Engineer: The starting design is an 85-residue minibinder against a PTS EIIA type-2 domain-containing protein from Lactobacillus.

Target sequence: MKIDERFEKISYTNQSNLIDQISDLIMKKEPRLSKKAILQDIDVRNKLGEGLMSSTVLSMHIQDKLVQHDMVLYINLNRSFSYSSMTLHQKFNINKLVIIVVNPEHQLDHLSKLEDFIEN

Starting binder: NPGALKALHDYSIKVLRENVSPRAFKLLKRFLGLIYRLLKRLQDAARAEGDPEKARQMDERVVKLLRFFANQFLDLLRPGNVRIQ

Predicted starting complex, target first:
Amino acid sequence: MKIDERFEKISYTNQSNLIDQISDLIMKKEPRLSKKAILQDIDVRNKLGEGLMSSTVLSMHIQDKLVQHDMVLYINLNRSFSYSSMTLHQKFNINKLVIIVVNPEHQLDHLSKLEDFIEN
Amino acid sequence: NPGALKALHDYSIKVLRENVSPRAFKLLKRFLGLIYRLLKRLQDAARAEGDPEKARQMDERVVKLLRFFANQFLDLLRPGNVRIQ
């Protein structure tokens, strides 16, 4: 199955607003996912480890069997936020997000735009 | 200690190549490569500061993070079957 790669821009006011907007983008394409389930997946992911992909790019993984079409969101933020790495003991200013939304029973496809997004 | 990061990266690539589809492998190789380059830069920067204990701590931290990512991606594709030590 081909993964849907989408580019988005988010202008957010605070962390709660950012997470709400991310959830809305996901639910628009995956209406079987509830906002509560999305928020729980993000919270669990944050406690299990870190999605740091570069000094300015953070990833989030949402795995759910209700996902019908795997997708990745490449998100540019209107302003950065400070992310404190628990593993690296360093702070990073994050201005881009990579949100990976997959069904764990699907095979992952090629992310053709990932490297360019991280580097630009 | 500073060579452990490269050795883990090379071993993780081998494990992924042997355990996932060719399409998944291309994806995971790119992810691990990006993370490896970040972690290598952090390792080199810590060493350049000249504090041996700080460099040793960073050597351990970068290996821990790389192992986490490799296992997370392996779990996404083959849950519970293979782990990178």

How does it sit?

Analyst: The structures and binding effects described here are computed predictions, not measurements. The binder uses its second and third helices. Its Leu39, Leu42, Arg61 and Leu65 gather around target Leu88, while its Leu27, Phe31, Leu76 and Leu77 cover a hydrophobic patch that includes target Leu108 and Leu111. Binder Arg23, Arg30 and Arg37 form salt bridges with target Asp109, Glu115 and Glu119, respectively.

Engineer: Each step starts from the running best. What does L65A do?

Analyst: Predicted binding is stronger, so the change is kept. On helix 3, alanine touches target Thr87 and Leu88 just as leucine does, so the contacts leave the gain unexplained.

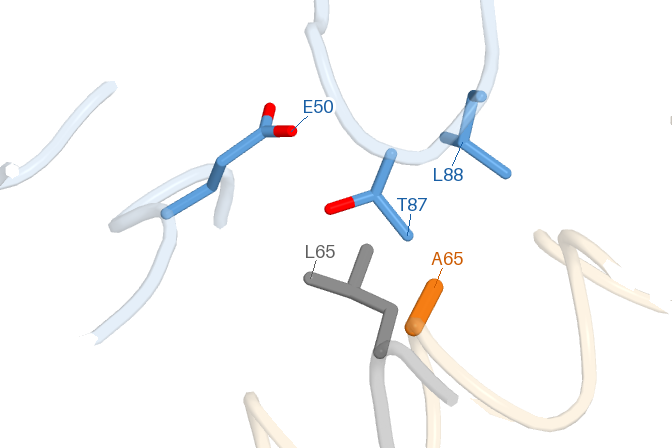
L65A beside target Glu50, Thr87 and Leu88, with the old side chain gray, the new one orange and target residues blue. Throughout, dashed lines are the polar contacts of just the one model drawn; the text follows the consensus of the predictions, so the two can differ.

Engineer: And L39I with R61L?

Analyst: The pair ranks far worse and is dropped. In the running best, both positions touch target Leu88, and binder Arg61 hydrogen-bonds to target His89. Leucine's side chain cannot make that bond, but the variant has no reliable placement, and neither change can be blamed alone.

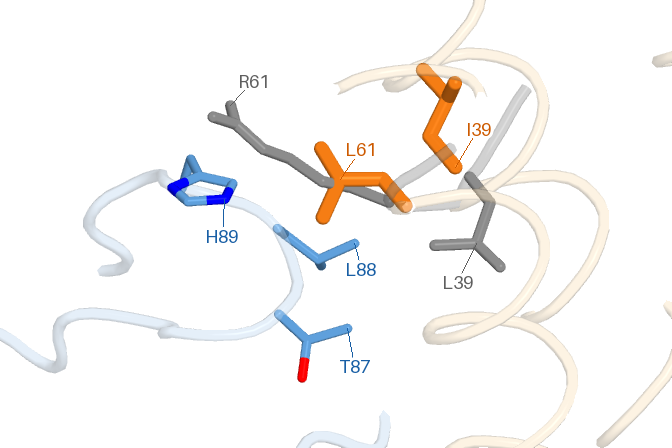
R61L and L39I with target Thr87, Leu88 and His89.

Engineer: What about F68Q with L77F, both on helix 3?

Analyst: Together they are expected to help, and both carry forward. Position 68 trades contact with target Gly49 for a hydrogen bond to Thr87. At position 77, leucine meets only target Leu108, whereas the larger ring also reaches Asp109 and Leu111. Either could account for the gain.

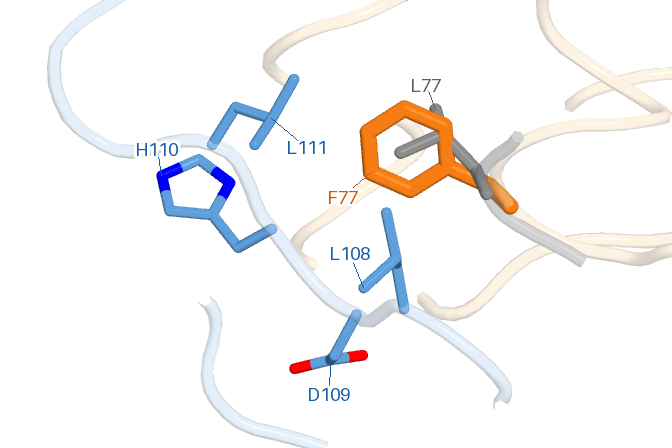
L77F beside target Leu108, Asp109, His110 and Leu111.

Engineer: How do L38V and F77G fare?

Analyst: Predicted binding is weaker, so neither stays. Valine at position 38, on helix 2, keeps target Ser54 but loses Ser55. Glycine gives up the ring's contacts with target Leu108, Asp109 and Leu111. Other binder residues pick up contacts, apparently too little to offset the smaller side chains.

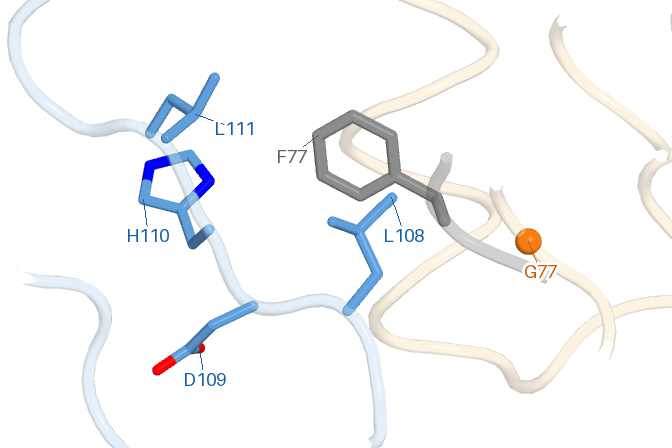
F77G against target Leu108, Asp109, His110 and Leu111.

Engineer: What happens with R61T alone?

Analyst: It ranks far worse, and arginine stays. Threonine still touches target Leu88 but loses His89, hydrogen bond included, and nearby binder contacts with target Thr87 and Gln90 also go. Threonine is polar, but probably too short for this job.

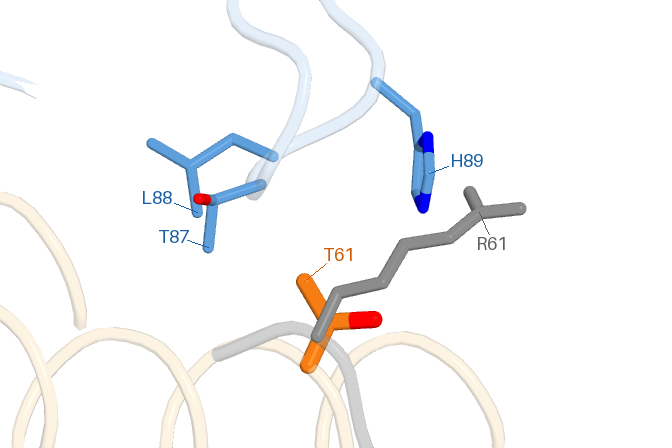
R61T near target Thr87, Leu88 and His89.

Engineer: And L27Y with F31D, on helix 2?

Analyst: Predicted binding is much weaker, and the running best stands. Beforehand, binder Leu27 rests against target His110 and Leu111, and binder Phe31 against target Met53 and Ile118. The variant's position on the target is uncertain. Burying aspartate's charge among hydrophobic residues is a plausible cost, though this step does not separate the changes.

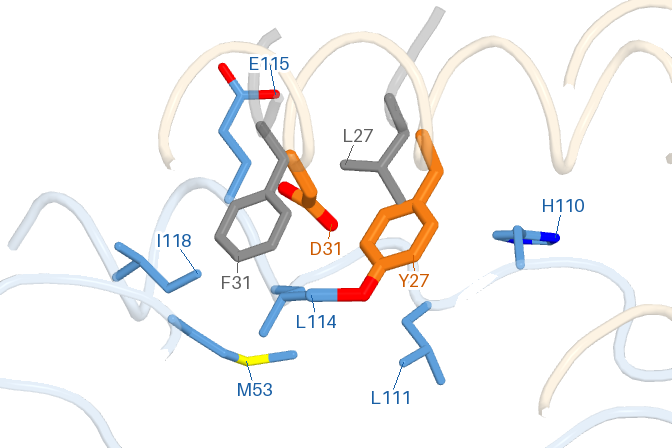
L27Y and F31D with target Met53, His110, Leu111, Leu114, Glu115 and Ile118.

Engineer: What comes of L38Y with R61H?

Analyst: They are expected to hurt badly and are set aside. Tyrosine meets the same target serines as leucine, Ser54 and Ser55. Histidine still touches target Leu88 and His89 but lacks arginine's hydrogen bond. The parallel with R61T suggests that bond matters, although tyrosine may share the blame.

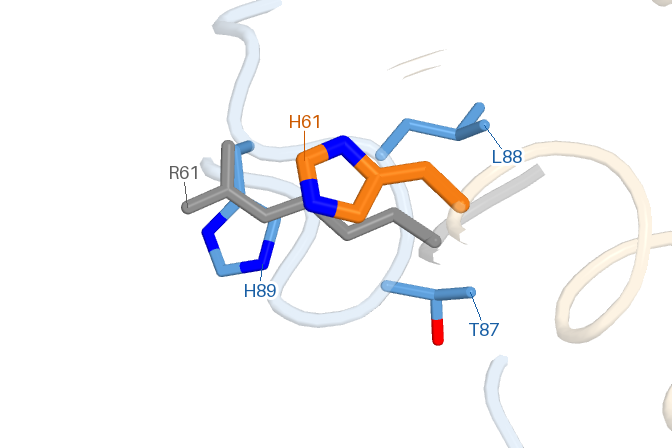
R61H beside target Thr87, Leu88 and His89.

Engineer: How about L76Y, near the end of helix 3?

Analyst: That ranks worse, so leucine remains. Leucine lies against target Ile100 and Leu108, while tyrosine moves to the more polar His61 and Gln63. The salt bridge from binder Arg23 to target Asp109 disappears, as does binder Gln72's hydrogen bond to the target Glu50 backbone. The ring may be too large for leucine's spot.

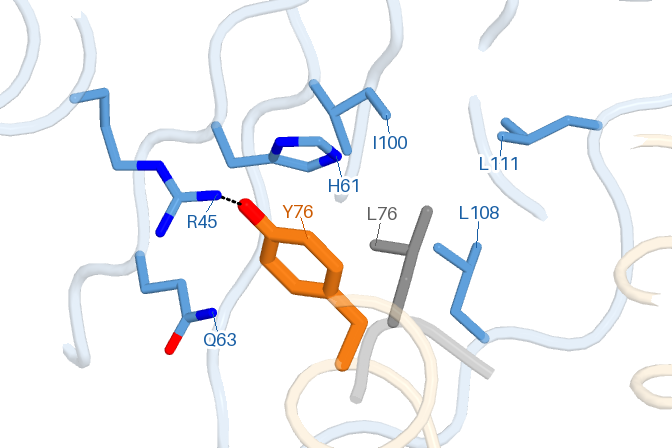
L76Y among target Arg45, His61, Gln63, Ile100, Leu108 and Leu111.

Engineer: And L42Y, on helix 2?

Analyst: Predicted binding weakens, and the change is dropped. Tyrosine keeps target Gln90 but exchanges Leu88 for Phe92, while binder Phe69 loses target Leu52. Enclosing target Leu88 may be worth more than the new aromatic contact.

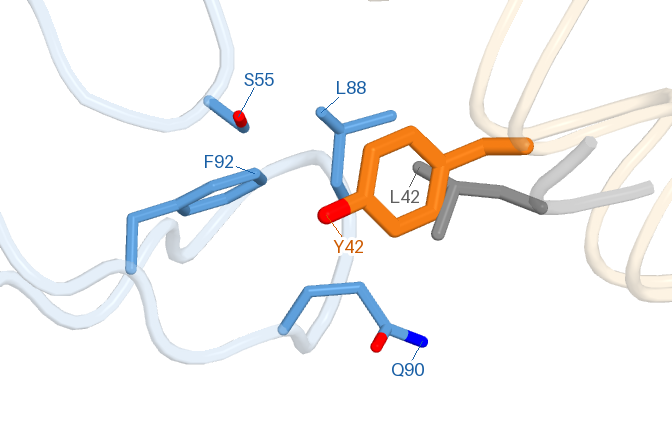
L42Y with target Ser55, Leu88, Gln90 and Phe92.

Engineer: What does L39P do?

Analyst: It ranks far worse and is discarded. Leucine here touches target Leu88, and with proline no dependable complex emerges. Proline lacks the backbone hydrogen that helical bonding needs, so it probably distorts helix 2.

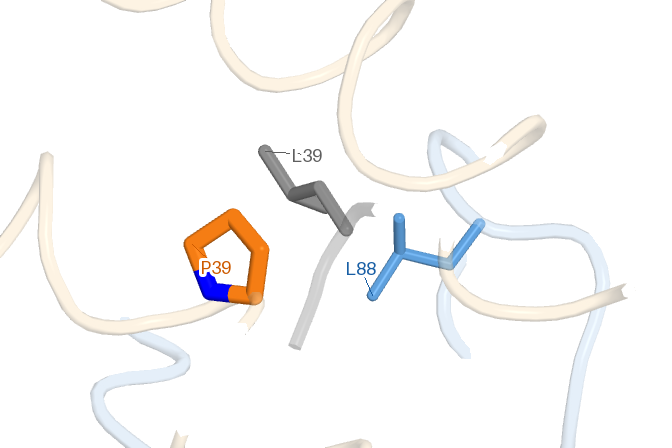
L39P next to target Leu88.

Engineer: What about V62I with F69W, on helix 3?

Analyst: Predicted binding is essentially unchanged, so the running best stays. Either residue at position 62 only grazes target Leu88. Tryptophan keeps phenylalanine's contact with target Leu52 and adds a hydrogen bond to the Glu50 backbone. Meanwhile binder Leu27 and Ile35 lose target His110 and Met53, respectively, perhaps cancelling any benefit.

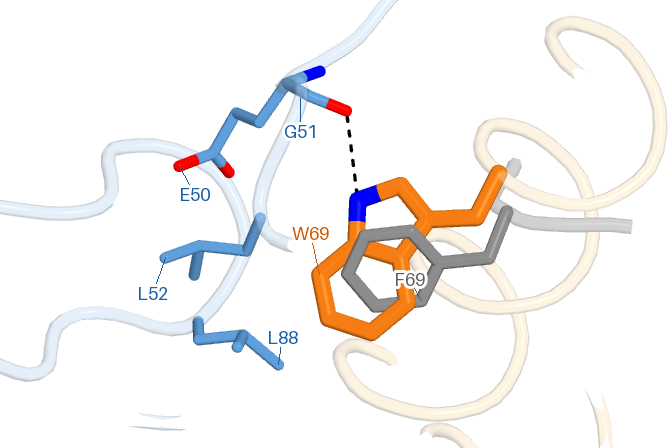
F69W with target Glu50, Gly51, Leu52 and Leu88.

Engineer: And R30H with M58W?

Analyst: This pair is expected to hurt greatly, and neither is kept. On helix 2, histidine replaces arginine's salt bridge to target Glu115 with a hydrogen bond. On helix 3, tryptophan keeps target Gln90 and reaches Leu88, which binder Leu42 and Arg61 then lose. Lost charge pairing, crowding or both could be responsible.

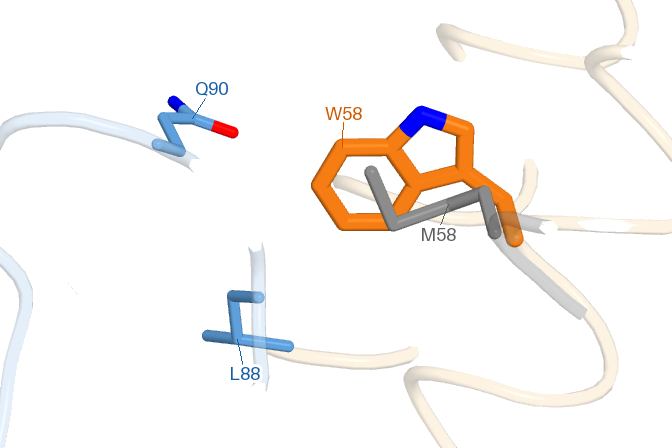
M58W beside target Leu88 and Gln90.

Engineer: How does L38F fare?

Analyst: It ranks better and joins the running best. Phenylalanine retains target Ser54 and Ser55 and adds Leu52, Leu88 and Phe92, apparently filling a hydrophobic space between two target loops. The earlier tyrosine reaches only the serines, perhaps because of its hydroxyl or the accompanying R61H.

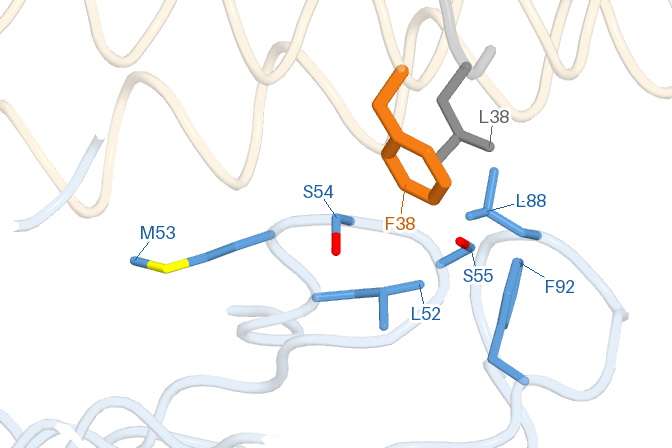
L38F among target Leu52, Met53, Ser54, Ser55, Leu88 and Phe92.

Engineer: What follows from F69H with R78G?

Analyst: Predicted binding is stronger, and both carry forward. Phenylalanine only brushes target Leu52 and Met53, whereas histidine hydrogen-bonds to the Leu52 backbone. Binder Phe31 also gains target His61 and Ile100. Position 78, in a loop, has no lasting contact before or after. The new bond is a tempting explanation, but glycine's flexibility could contribute.

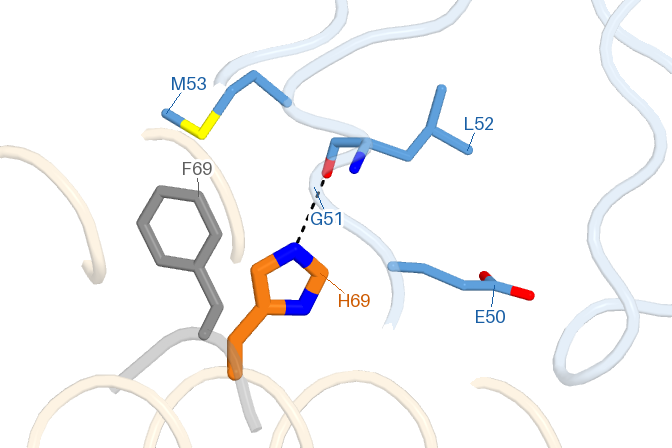
F69H along target Glu50, Gly51, Leu52 and Met53.

Engineer: And Q68T?

Analyst: The design ranks worse, so glutamine stays. Threonine touches target Glu50 instead of hydrogen-bonding to Thr87, and binder Leu42 loses target Phe92. The bond seems to need glutamine's length.

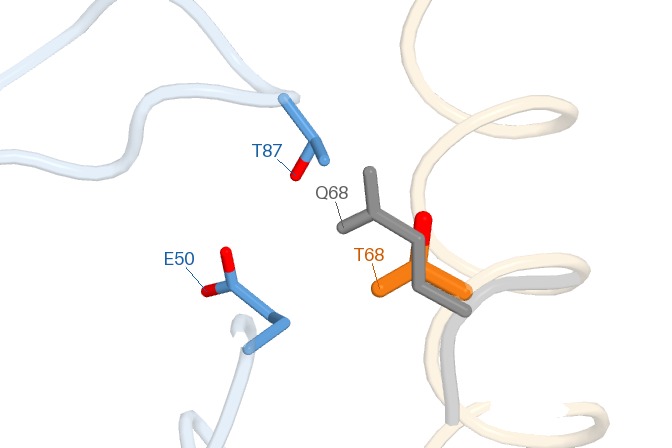
Q68T with target Glu50 and Thr87.

Engineer: What about L27Y with F31V?

Analyst: They are expected to help, and both are kept. Tyrosine extends leucine's contact with target Leu111 to His110 and Ser112. Valine keeps target Leu114 and adds Glu115, giving up Met53, His61, Ile100 and Leu111. The binder shifts, and its Ala24 forms a backbone-to-backbone hydrogen bond with target Asp109. Since tyrosine is tolerated here, aspartate looks the likelier problem in the earlier pairing, though the surrounding design also differs.

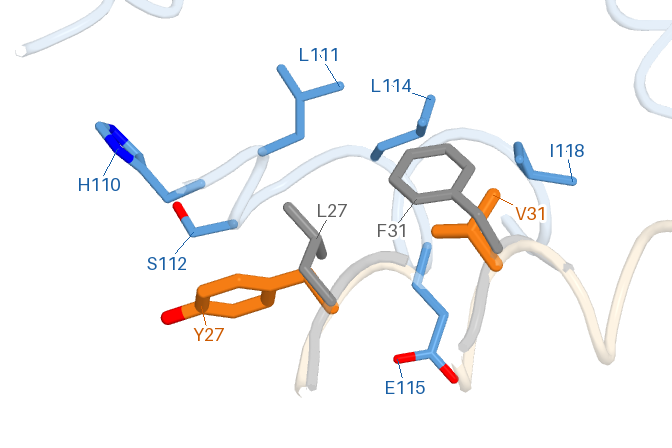
F31V and L27Y, with the old binder laid onto the new pose, beside target His110, Leu111, Ser112, Leu114, Glu115 and Ile118.

Engineer: And I35M with F77D?

Analyst: Predicted binding is far weaker, so both are dropped. On helix 2, methionine touches target Met53 as isoleucine does. Aspartate stays by target Gln107 and Leu108, bonding to the latter's backbone, but loses the ring's contacts with Asp109, His110 and Leu111. Binder Ala24 loses its backbone bond too. A negative charge near target Asp109 and the leucines is the likelier cause, though it is not isolated.

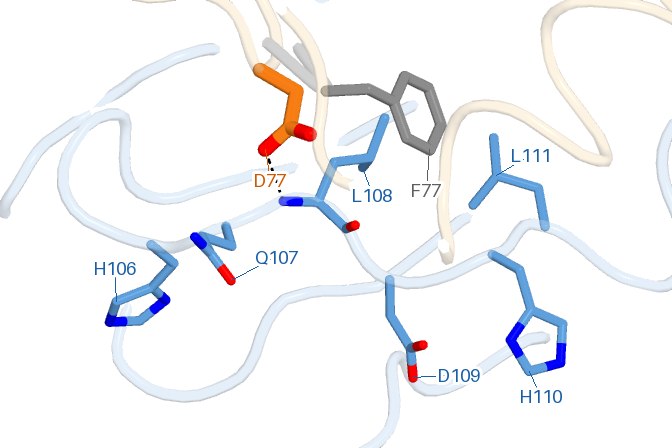
F77D with target His106, Gln107, Leu108, Asp109, His110 and Leu111.

Engineer: Which design comes out best overall?

Analyst: The one carrying L27Y, F31V, L38F, L65A, F68Q, F69H, L77F and R78G. It ranks far better than the start, and its interface is predicted with confidence.

Its sequence: NPGALKALHDYSIKVLRENVSPRAFKYLKRVLGLIYRFLKRLQDAARAEGDPEKARQMDERVVKALRQHANQFLDLFGPGNVRIQ

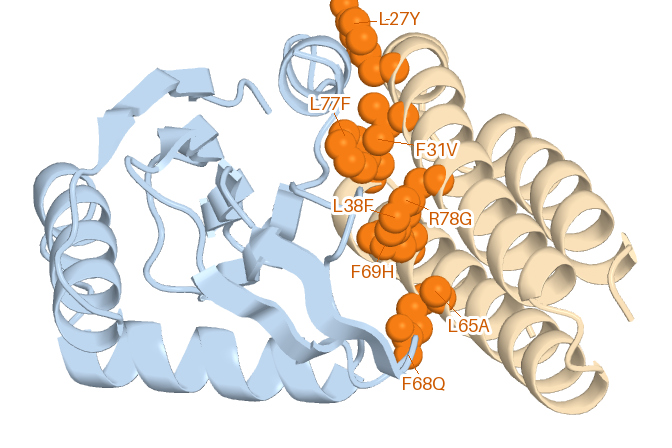
The whole final complex, with the target pale blue, the binder pale orange and side chains that differ from the start as orange spheres.

Engineer: So what does this target want from a binder?

Analyst: The predictions favor hydrophobic cover in two places. Around target Leu88, that means phenylalanine at binder position 38 and leucines at 39 and 42, with a small alanine nearby at 65. Along target Leu108 to Leu114, it means leucine at binder position 76 and, on the evidence of paired changes, phenylalanine at 77 and tyrosine at 27 with valine at 31.

They also favor polar side chains that reach their partners: binder Arg61 to target His89, binder Gln68 to target Thr87 and, less certainly, binder His69 to the target Leu52 backbone. Binder Arg23 and Arg30 supply salt bridges to target Asp109 and Glu115.

On the binder, they argue against shortening Arg61 or Gln68, putting proline at 39, or placing tyrosine at 42 or 76. Aspartate at 31 or 77, glycine at 77, histidine at 30 and tryptophan at 58 are also suspect, though each appears only alongside another change.